Student: The target is a glycosyl transferase family 28 C-terminal domain-containing protein from Pseudomonadota: MIFLTLGTQLPFDRLVQALDDVAKDLNETIYGQIGHGTYKPANFEADALLTPTEFSKRFEEARVIVGHAGIGTILSGIQAQKPLVLMARQAKHGEHRNDHQLATVSQVRKIDGVYIVEGADDLRSVLKSTELNPMQNAASKSRENLVTSLRNEIWEGRYSV

The starting design is a 63-residue minibinder: SIIKEEIIEALAKILQAYQKAVYLVGEYGEEAGLTKKEVDETLDDLEIALFAVFKAYLRVKEN

The predicted pose of the binder on its target:
């Protein structure tokens, strides 16, 4: 399943339309959280907003996340260890009040699991791939193993006091 | 290393807190008594801070 998220209520019709075009050629289920834009997708189901529970469920079920280049979306992708396909909002298109998402892209574009797209053609190429790398949550995995090891070594002292 | 992972976790928590603040100011700042101009200025300041912390987070995580 492909999960499209715009992060907030803020519209991003350019991305929604690009994914709608690609959806014509895909057999994979697509679901979108698309805010309050004017473009209505014809080829996949979407809602303006999701509850936190619904958002987490869709995010965890997804094979790949398609979204805006927001820091929150990137953090969610790292935590969920998902491939992220990102398009930056641009002020020249009226999509954001500034170009901070372009700066965000420049920071993450070479990280494994991040795929930057600018339109339907590169979006299509990425989404048809079966070899998308997930983002790595090295801190969570390594911390989880470490906490287990430390608890095994000091557990009696910590819990018997 | 253990220290690297503790730094990453701490920076991630800071980023989550900043992102919540951006959301709340954006959605409810005027209800909380800010003018529209004050909301925009607060969002600009928070976004600058958030991006600076995000760069630090990536530097530690990716090296």
């Amino acid at each position: 399943m492909i999960f499209l998220t715009l992060g907030t209520q803020l519209p991003f019709d350019r991305l929604v339309q690009a994914l709608d075009d690609v959806a014509k050629d895909l057999n994979e289920t697509i679901y979108g959280q698309i805010g309050h834009g004017t473009y209505k997708p014809a080829n996949f189901e979407a809602d303006a907003l999701l509850t936190p529970t619904e958002f987490s469920k869709r995010f965890e079920e997804a094979r790949v996340i398609v979204g805006h280049a927001g820091i929150g979306t990137i953090l969610s992708g790292i935590q969920a260890q998902k491939p992220l396909v990102l398009m930056a909002r641009q002020a020249k298109h009226g999509e954001h009040r500034n170009d901070h998402q372009l700066a965000t892209v420049s920071q993450v574009r070479k990280i494994d699991g991040v795929y930057i797209v600018e339109g339907a053609d590169d979006l299509r190429s990425v989404l048809k791939s079966t070899e998308l790398n997930p983002m790595q949550n090295a801190a969570s995995k390594s911390r989880e193993n470490l906490v287990t090891s430390l608890r095994n070594e000091i557990w009696e002292g910590r819990y018997s006091v | 290393s253990i220290i690297k992972e503790e730094i990453i976790e701490a920076l991630a928590k800071i980023l989550q807190a900043y992102q919540k603040a951006v959301y709340l100011v954006g959605e409810y700042g005027e209800e909380a008594g800010l003018t529209k101009k004050e909301v925009d200025e607060t969002l600009d300041d928070l976004e600058i801070a958030l991006f600076a912390v995000f760069k630090a987070y990536l530097r530690v995580k990716e090296n």

How does it sit?

Tutor: Mostly on its second helix. Binder L50, F51, F54, Y57 and L58 cover a helical patch including target I71, I74, L75, I78 and Q107, while binder D44 and E47 reach the target's R97 and N98 loop. Structures and outcomes alike are computed, with no experimental confirmation. Each design mutates the best so far, called the template.

Student: Binder K55 and L58 both touch target Q107. Is the predicted effect of K55R with L58Y positive, negative or null?

Tutor: Negative. No reliable pose emerges, so contacts cannot explain the loss.

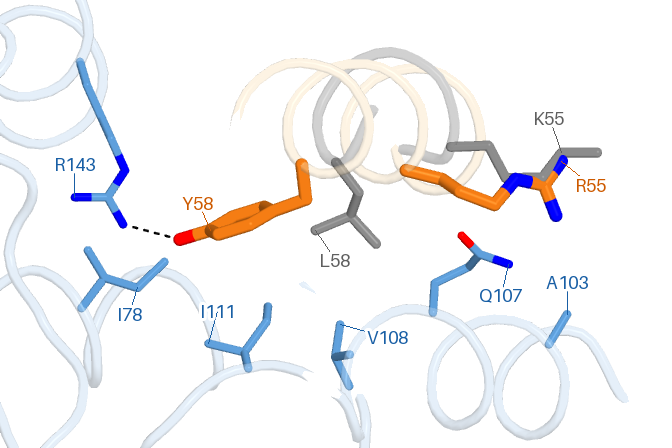
L58Y and K55R near target Q107, V108 and I111, with old side chains gray, new ones orange and target residues blue. Here and below, any dashes link polar atoms that lie close in one sampled model; the description keeps to bonds found in a majority of the models.

Student: Binder D44 forms a salt bridge with target R97, and F51 rests on target A103 and Q107. Does D44K with F51H strengthen binding?

Tutor: No, predicted binding weakens. The pose is uncertain, but lysine could repel target R97, and histidine offers less nonpolar surface.

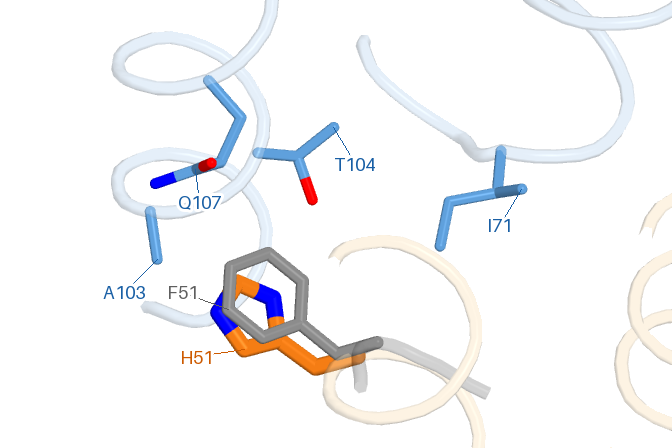
F51H beside target I71, A103, T104 and Q107.

Student: Binder E47 hydrogen-bonds to target N98 and H100, near D44's salt bridge. Does binding get worse or better with D44Q and E47Y?

Tutor: Worse, the prediction says, with no dependable placement. Removing two negative charges near target R97 may be the cost.

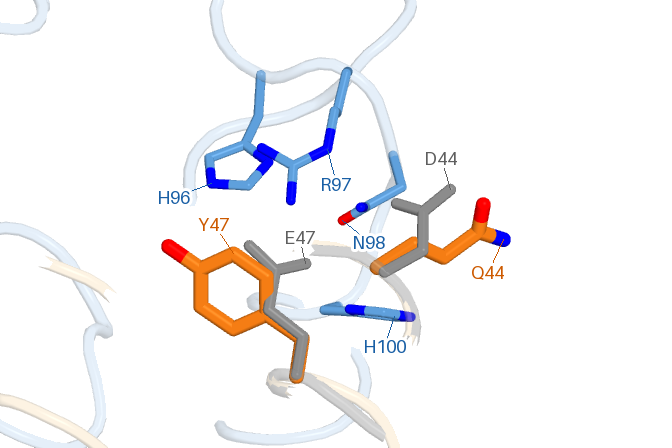
E47Y and D44Q overlaid on the earlier pose, near target R97, N98 and H100.

Student: Binder Y23, on the first helix, makes no consistent contact. Can I order Y23D without losing binding?

Tutor: Yes, predicted binding improves greatly, and this becomes the template. D23 touches target T8 and the binder shifts: its N-terminal end gains target A139 and E144, while its L15 leaves target L75. A short polar residue may fit beside this loop better than a bulky ring.

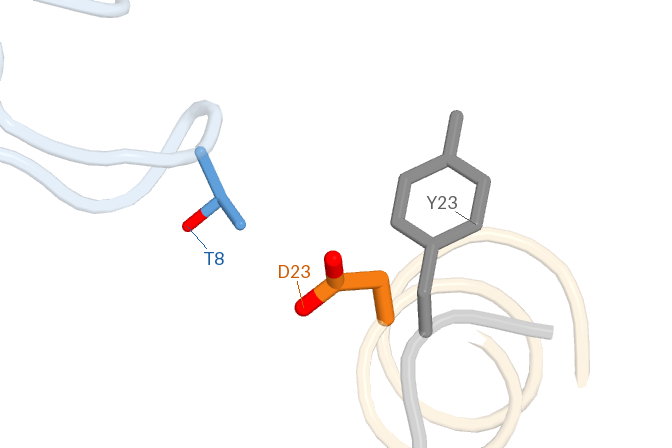
Y23D beside target T8.

Student: Binder F54 nestles against target I71, I74 and V108, and D44 still pairs with target R97. What is the effect of D44I with F54M?

Tutor: Strongly negative in the prediction, with no trustworthy pose. Losing the charge, the ring or both could be responsible.

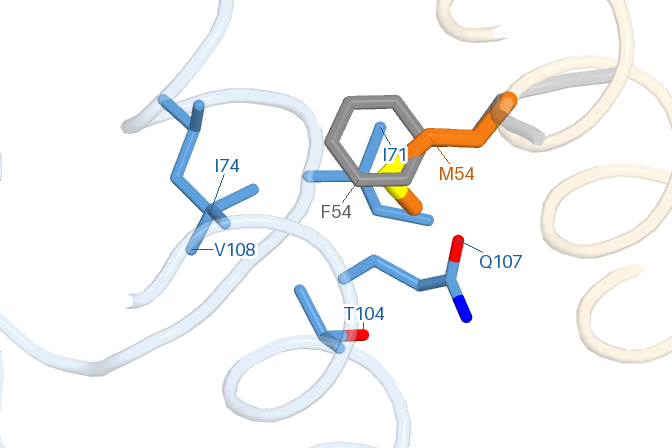
F54M overlaid on the earlier pose, near target I71, I74 and V108.

Student: Binder A52, on the second helix, has no regular target partner. Does A52K bring stronger binding?

Tutor: No, modelled binding weakens sharply. K52 finds no partner either, but the binder shifts, losing its N-terminal contacts and returning L15 to target L75. The effect seems indirect.

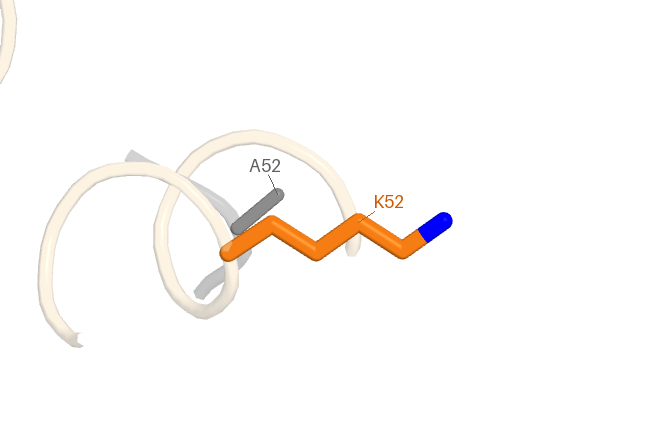
A52K, with the old binder laid onto the new pose and no target residue close enough to draw.

Student: Binder L15 now only grazes target I71 and L75, and L50 touches target I71. Is binding worse or better with L15V and L50Q?

Tutor: Better, as computed, so both enter the template. V15 settles on target L75 and Q50 keeps target I71. The N-terminal contacts go, but binder D40, D44 and F51 gain target R97, N98 and I71, respectively. The helices may seat more closely, though neither mutation can be credited alone.

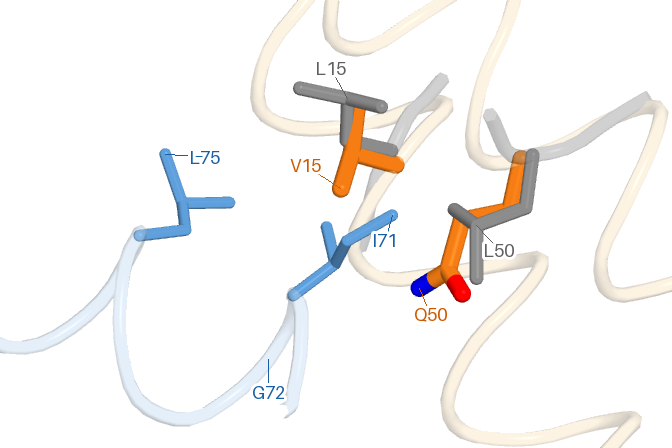
L15V and L50Q near target I71, G72 and L75.

Student: Binder Q19 hydrogen-bonds to the backbone of target G72, and D23 to target T8. Can I safely order Q19R with D23T?

Tutor: No, expect a large drop in binding. The pose moves, R19 trades the backbone bond for one to target S76, and T23 holds no lasting contact. Either lost bond could matter.

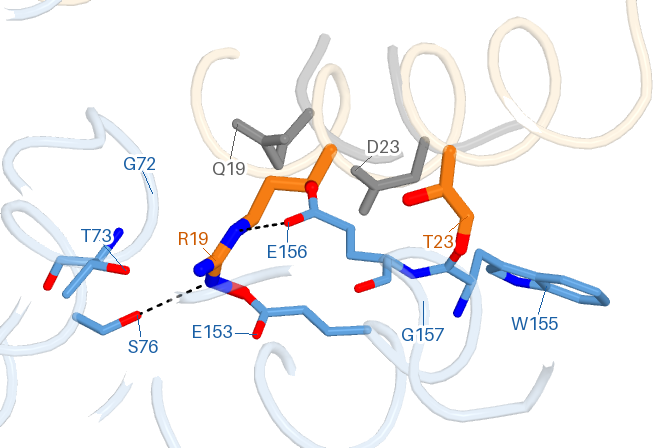
Q19R and D23T near target G72, T73 and S76, with the old binder laid onto the new pose.

Student: Binder F51 lies against target I71, H100, A103 and Q107. Is F51W positive, negative or null for affinity?

Tutor: Negative, by prediction. Tryptophan keeps those partners and adds target T104, but binder D44 loses target N98 and binder K55 loses target Q107. The larger ring may displace its neighbours.

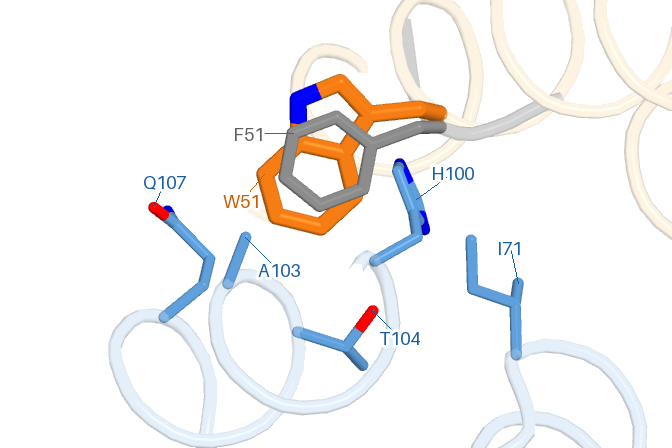
F51W among target I71, H100, A103, T104 and Q107.

Student: Binder E27 brushes target Q9, and E62 brushes target A139. Does E27S with E62Y bind more strongly than the template?

Tutor: Yes, stronger binding is predicted, and both carry forward. S27 stays marginal, while Y62 lies on target I111. Covering that nonpolar residue plausibly helps, though E27S may contribute too.

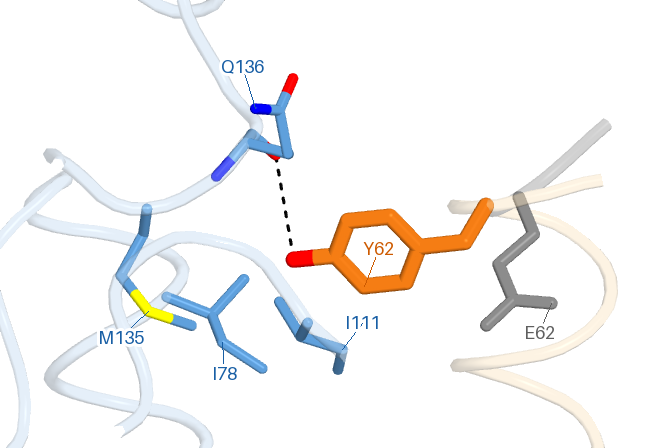
E62Y near target I78 and I111, with the old binder laid onto the new pose.

Student: Binder Q16 touches target L75 and hydrogen-bonds to target Q79. Does Q16H make binding worse or better?

Tutor: Neither, in the prediction, so the template stays. Histidine keeps both interactions, apparently doing glutamine's job.

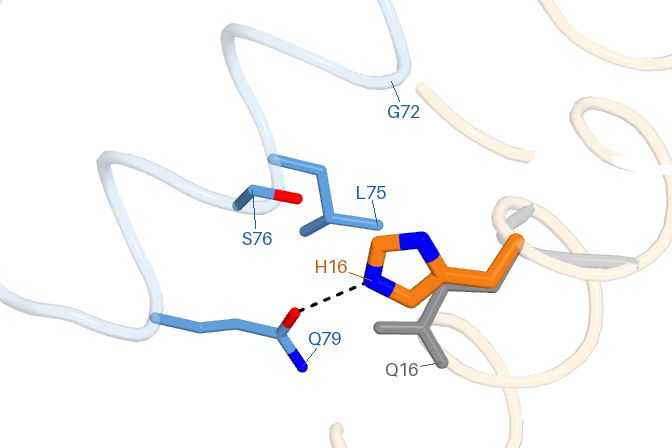
Q16H near target L75 and Q79, with the old binder laid onto the new pose.

Student: Binder E5 has no stable contact in this template. Can I order E5R without sacrificing binding?

Tutor: Yes, binding is expected to hold steady, though the template keeps E5. Arginine engages nothing consistently either, which probably explains the tolerance.

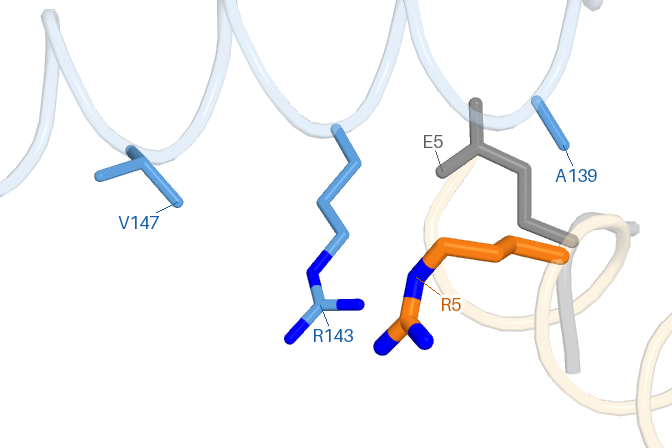
E5R with target A139, R143 and V147.

Student: Binder F54 still meets target I71, I74 and V108, and K61 leans on target I78. Which way does F54L with K61R move affinity?

Tutor: Downward, as modelled. R61 retains target I78, but L54 reaches only target I71, and binder Q16 loses its bond to target Q79. Leucine may underfill the site, although the mutations are not separated.

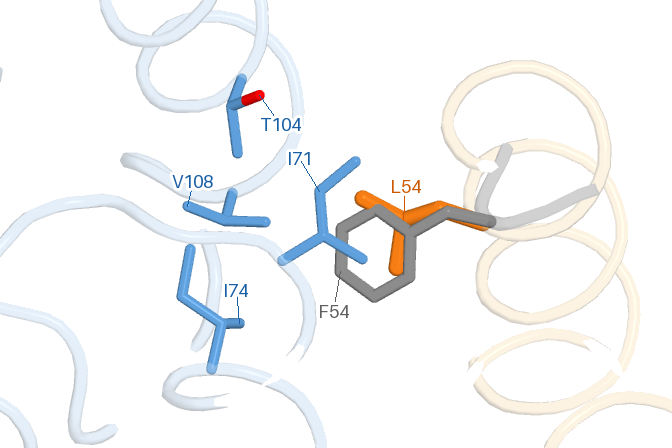
F54L near target I71, I74 and V108.

Student: Binder L58 rests on target Q107. Does L58F tighten binding?

Tutor: No, predicted binding is far weaker, even though F58 adds target V108 and I111. The contacts don't explain this. Since the design containing L58Y also lost ground, rings may fit poorly here.

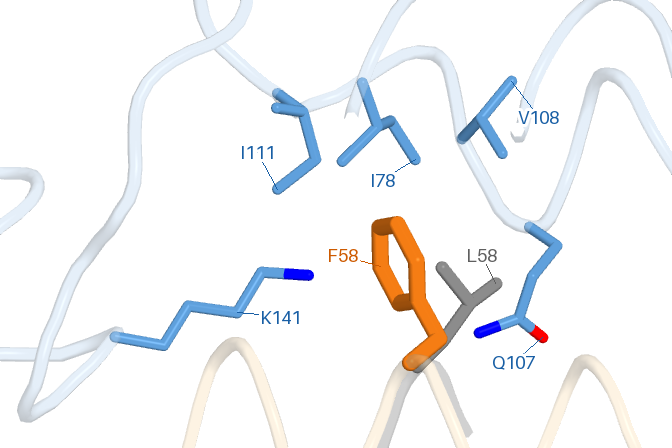
L58F near target Q107, V108 and I111.

Student: Binder V15 touches target L75, and K61 target I78. Is V15I with K61Y worse or better?

Tutor: Predicted to be worse. Both keep their partners, and Y61 adds target N137 and A138, hydrogen-bonding to the latter's backbone. However, binder Q16 and Q19 lose their bonds to target Q79 and G72. Extra bulk may unseat the first helix.

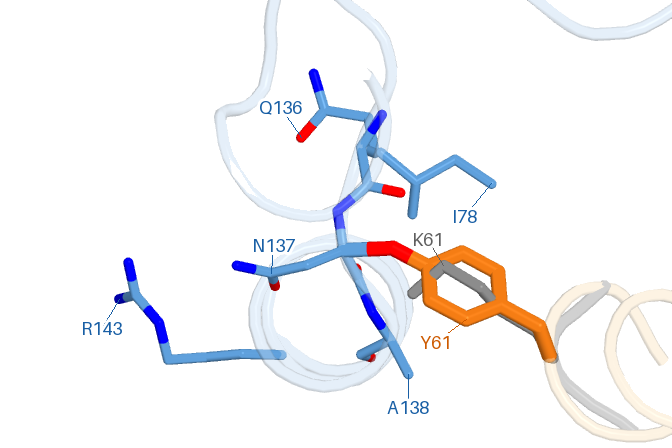
K61Y near target I78, N137 and A138.

Student: Binder D23 now hydrogen-bonds to target Q9, and K55 touches target Q107. Can I order D23T with K55L and keep binding intact?

Tutor: No, binding is expected to drop. L55 keeps target Q107, but T23 disengages, binder Q19 loses its backbone bond, and binder F51 trades target H100 for T104. Both designs containing D23T suffer, suggesting aspartate matters, though neither isolates it.

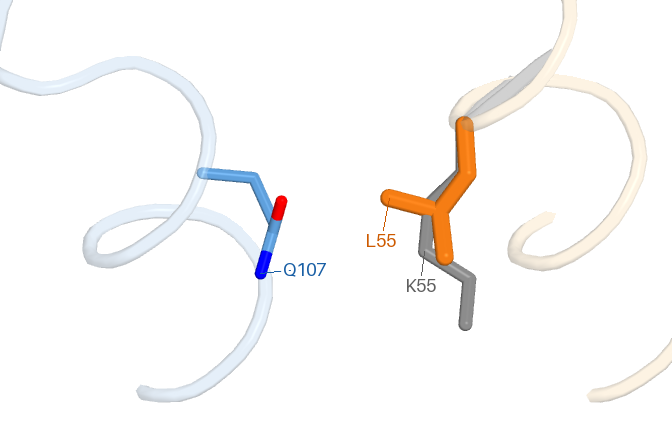
K55L beside target Q107, with the old binder laid onto the new pose.

Student: Which design is best overall?

Tutor: The one carrying L15V, Y23D, E27S, L50Q and E62Y, predicted to bind far better than the start, with a confidently modelled interface: SIIKEEIIEALAKIVQAYQKAVDLVGSYGEEAGLTKKEVDETLDDLEIAQFAVFKAYLRVKYN

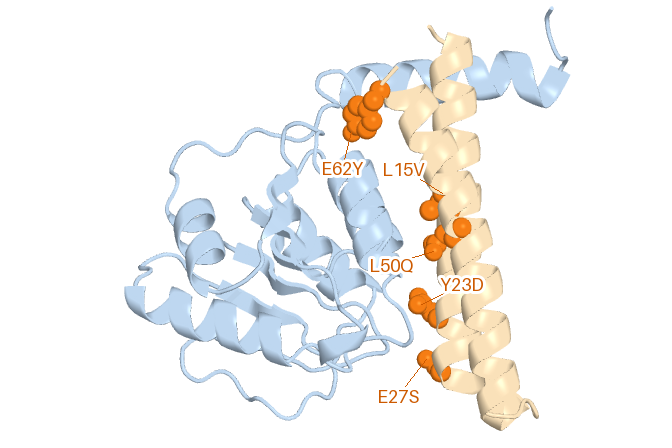
The final complex, target pale blue and binder pale orange, with side chains that differ from the start as orange spheres.

Student: What does this target want from a binder?

Tutor: The predictions favor closely sized, mostly nonpolar side chains over its helical patch: binder F51 and F54 around target I71, V15 and Y57 on target L75, L58 on target Q107, and Y62 on target I111.

Around these they favor polar anchors. Binder D23, from the only single mutation giving a large gain, meets the target's T8 and Q9 loop. Binder Q19 bonds to the backbone of target G72, glutamine or histidine at binder position 16 reaches target Q79, and acidic binder D44 and E47 pair with target R97.

They disfavor tyrosine at binder position 23, tryptophan at 51, lysine at 52 and phenylalanine at 58. Paired mutations also caution against replacing binder D23, D44 or F54. A larger side chain that touches more of this target often lowers predicted binding.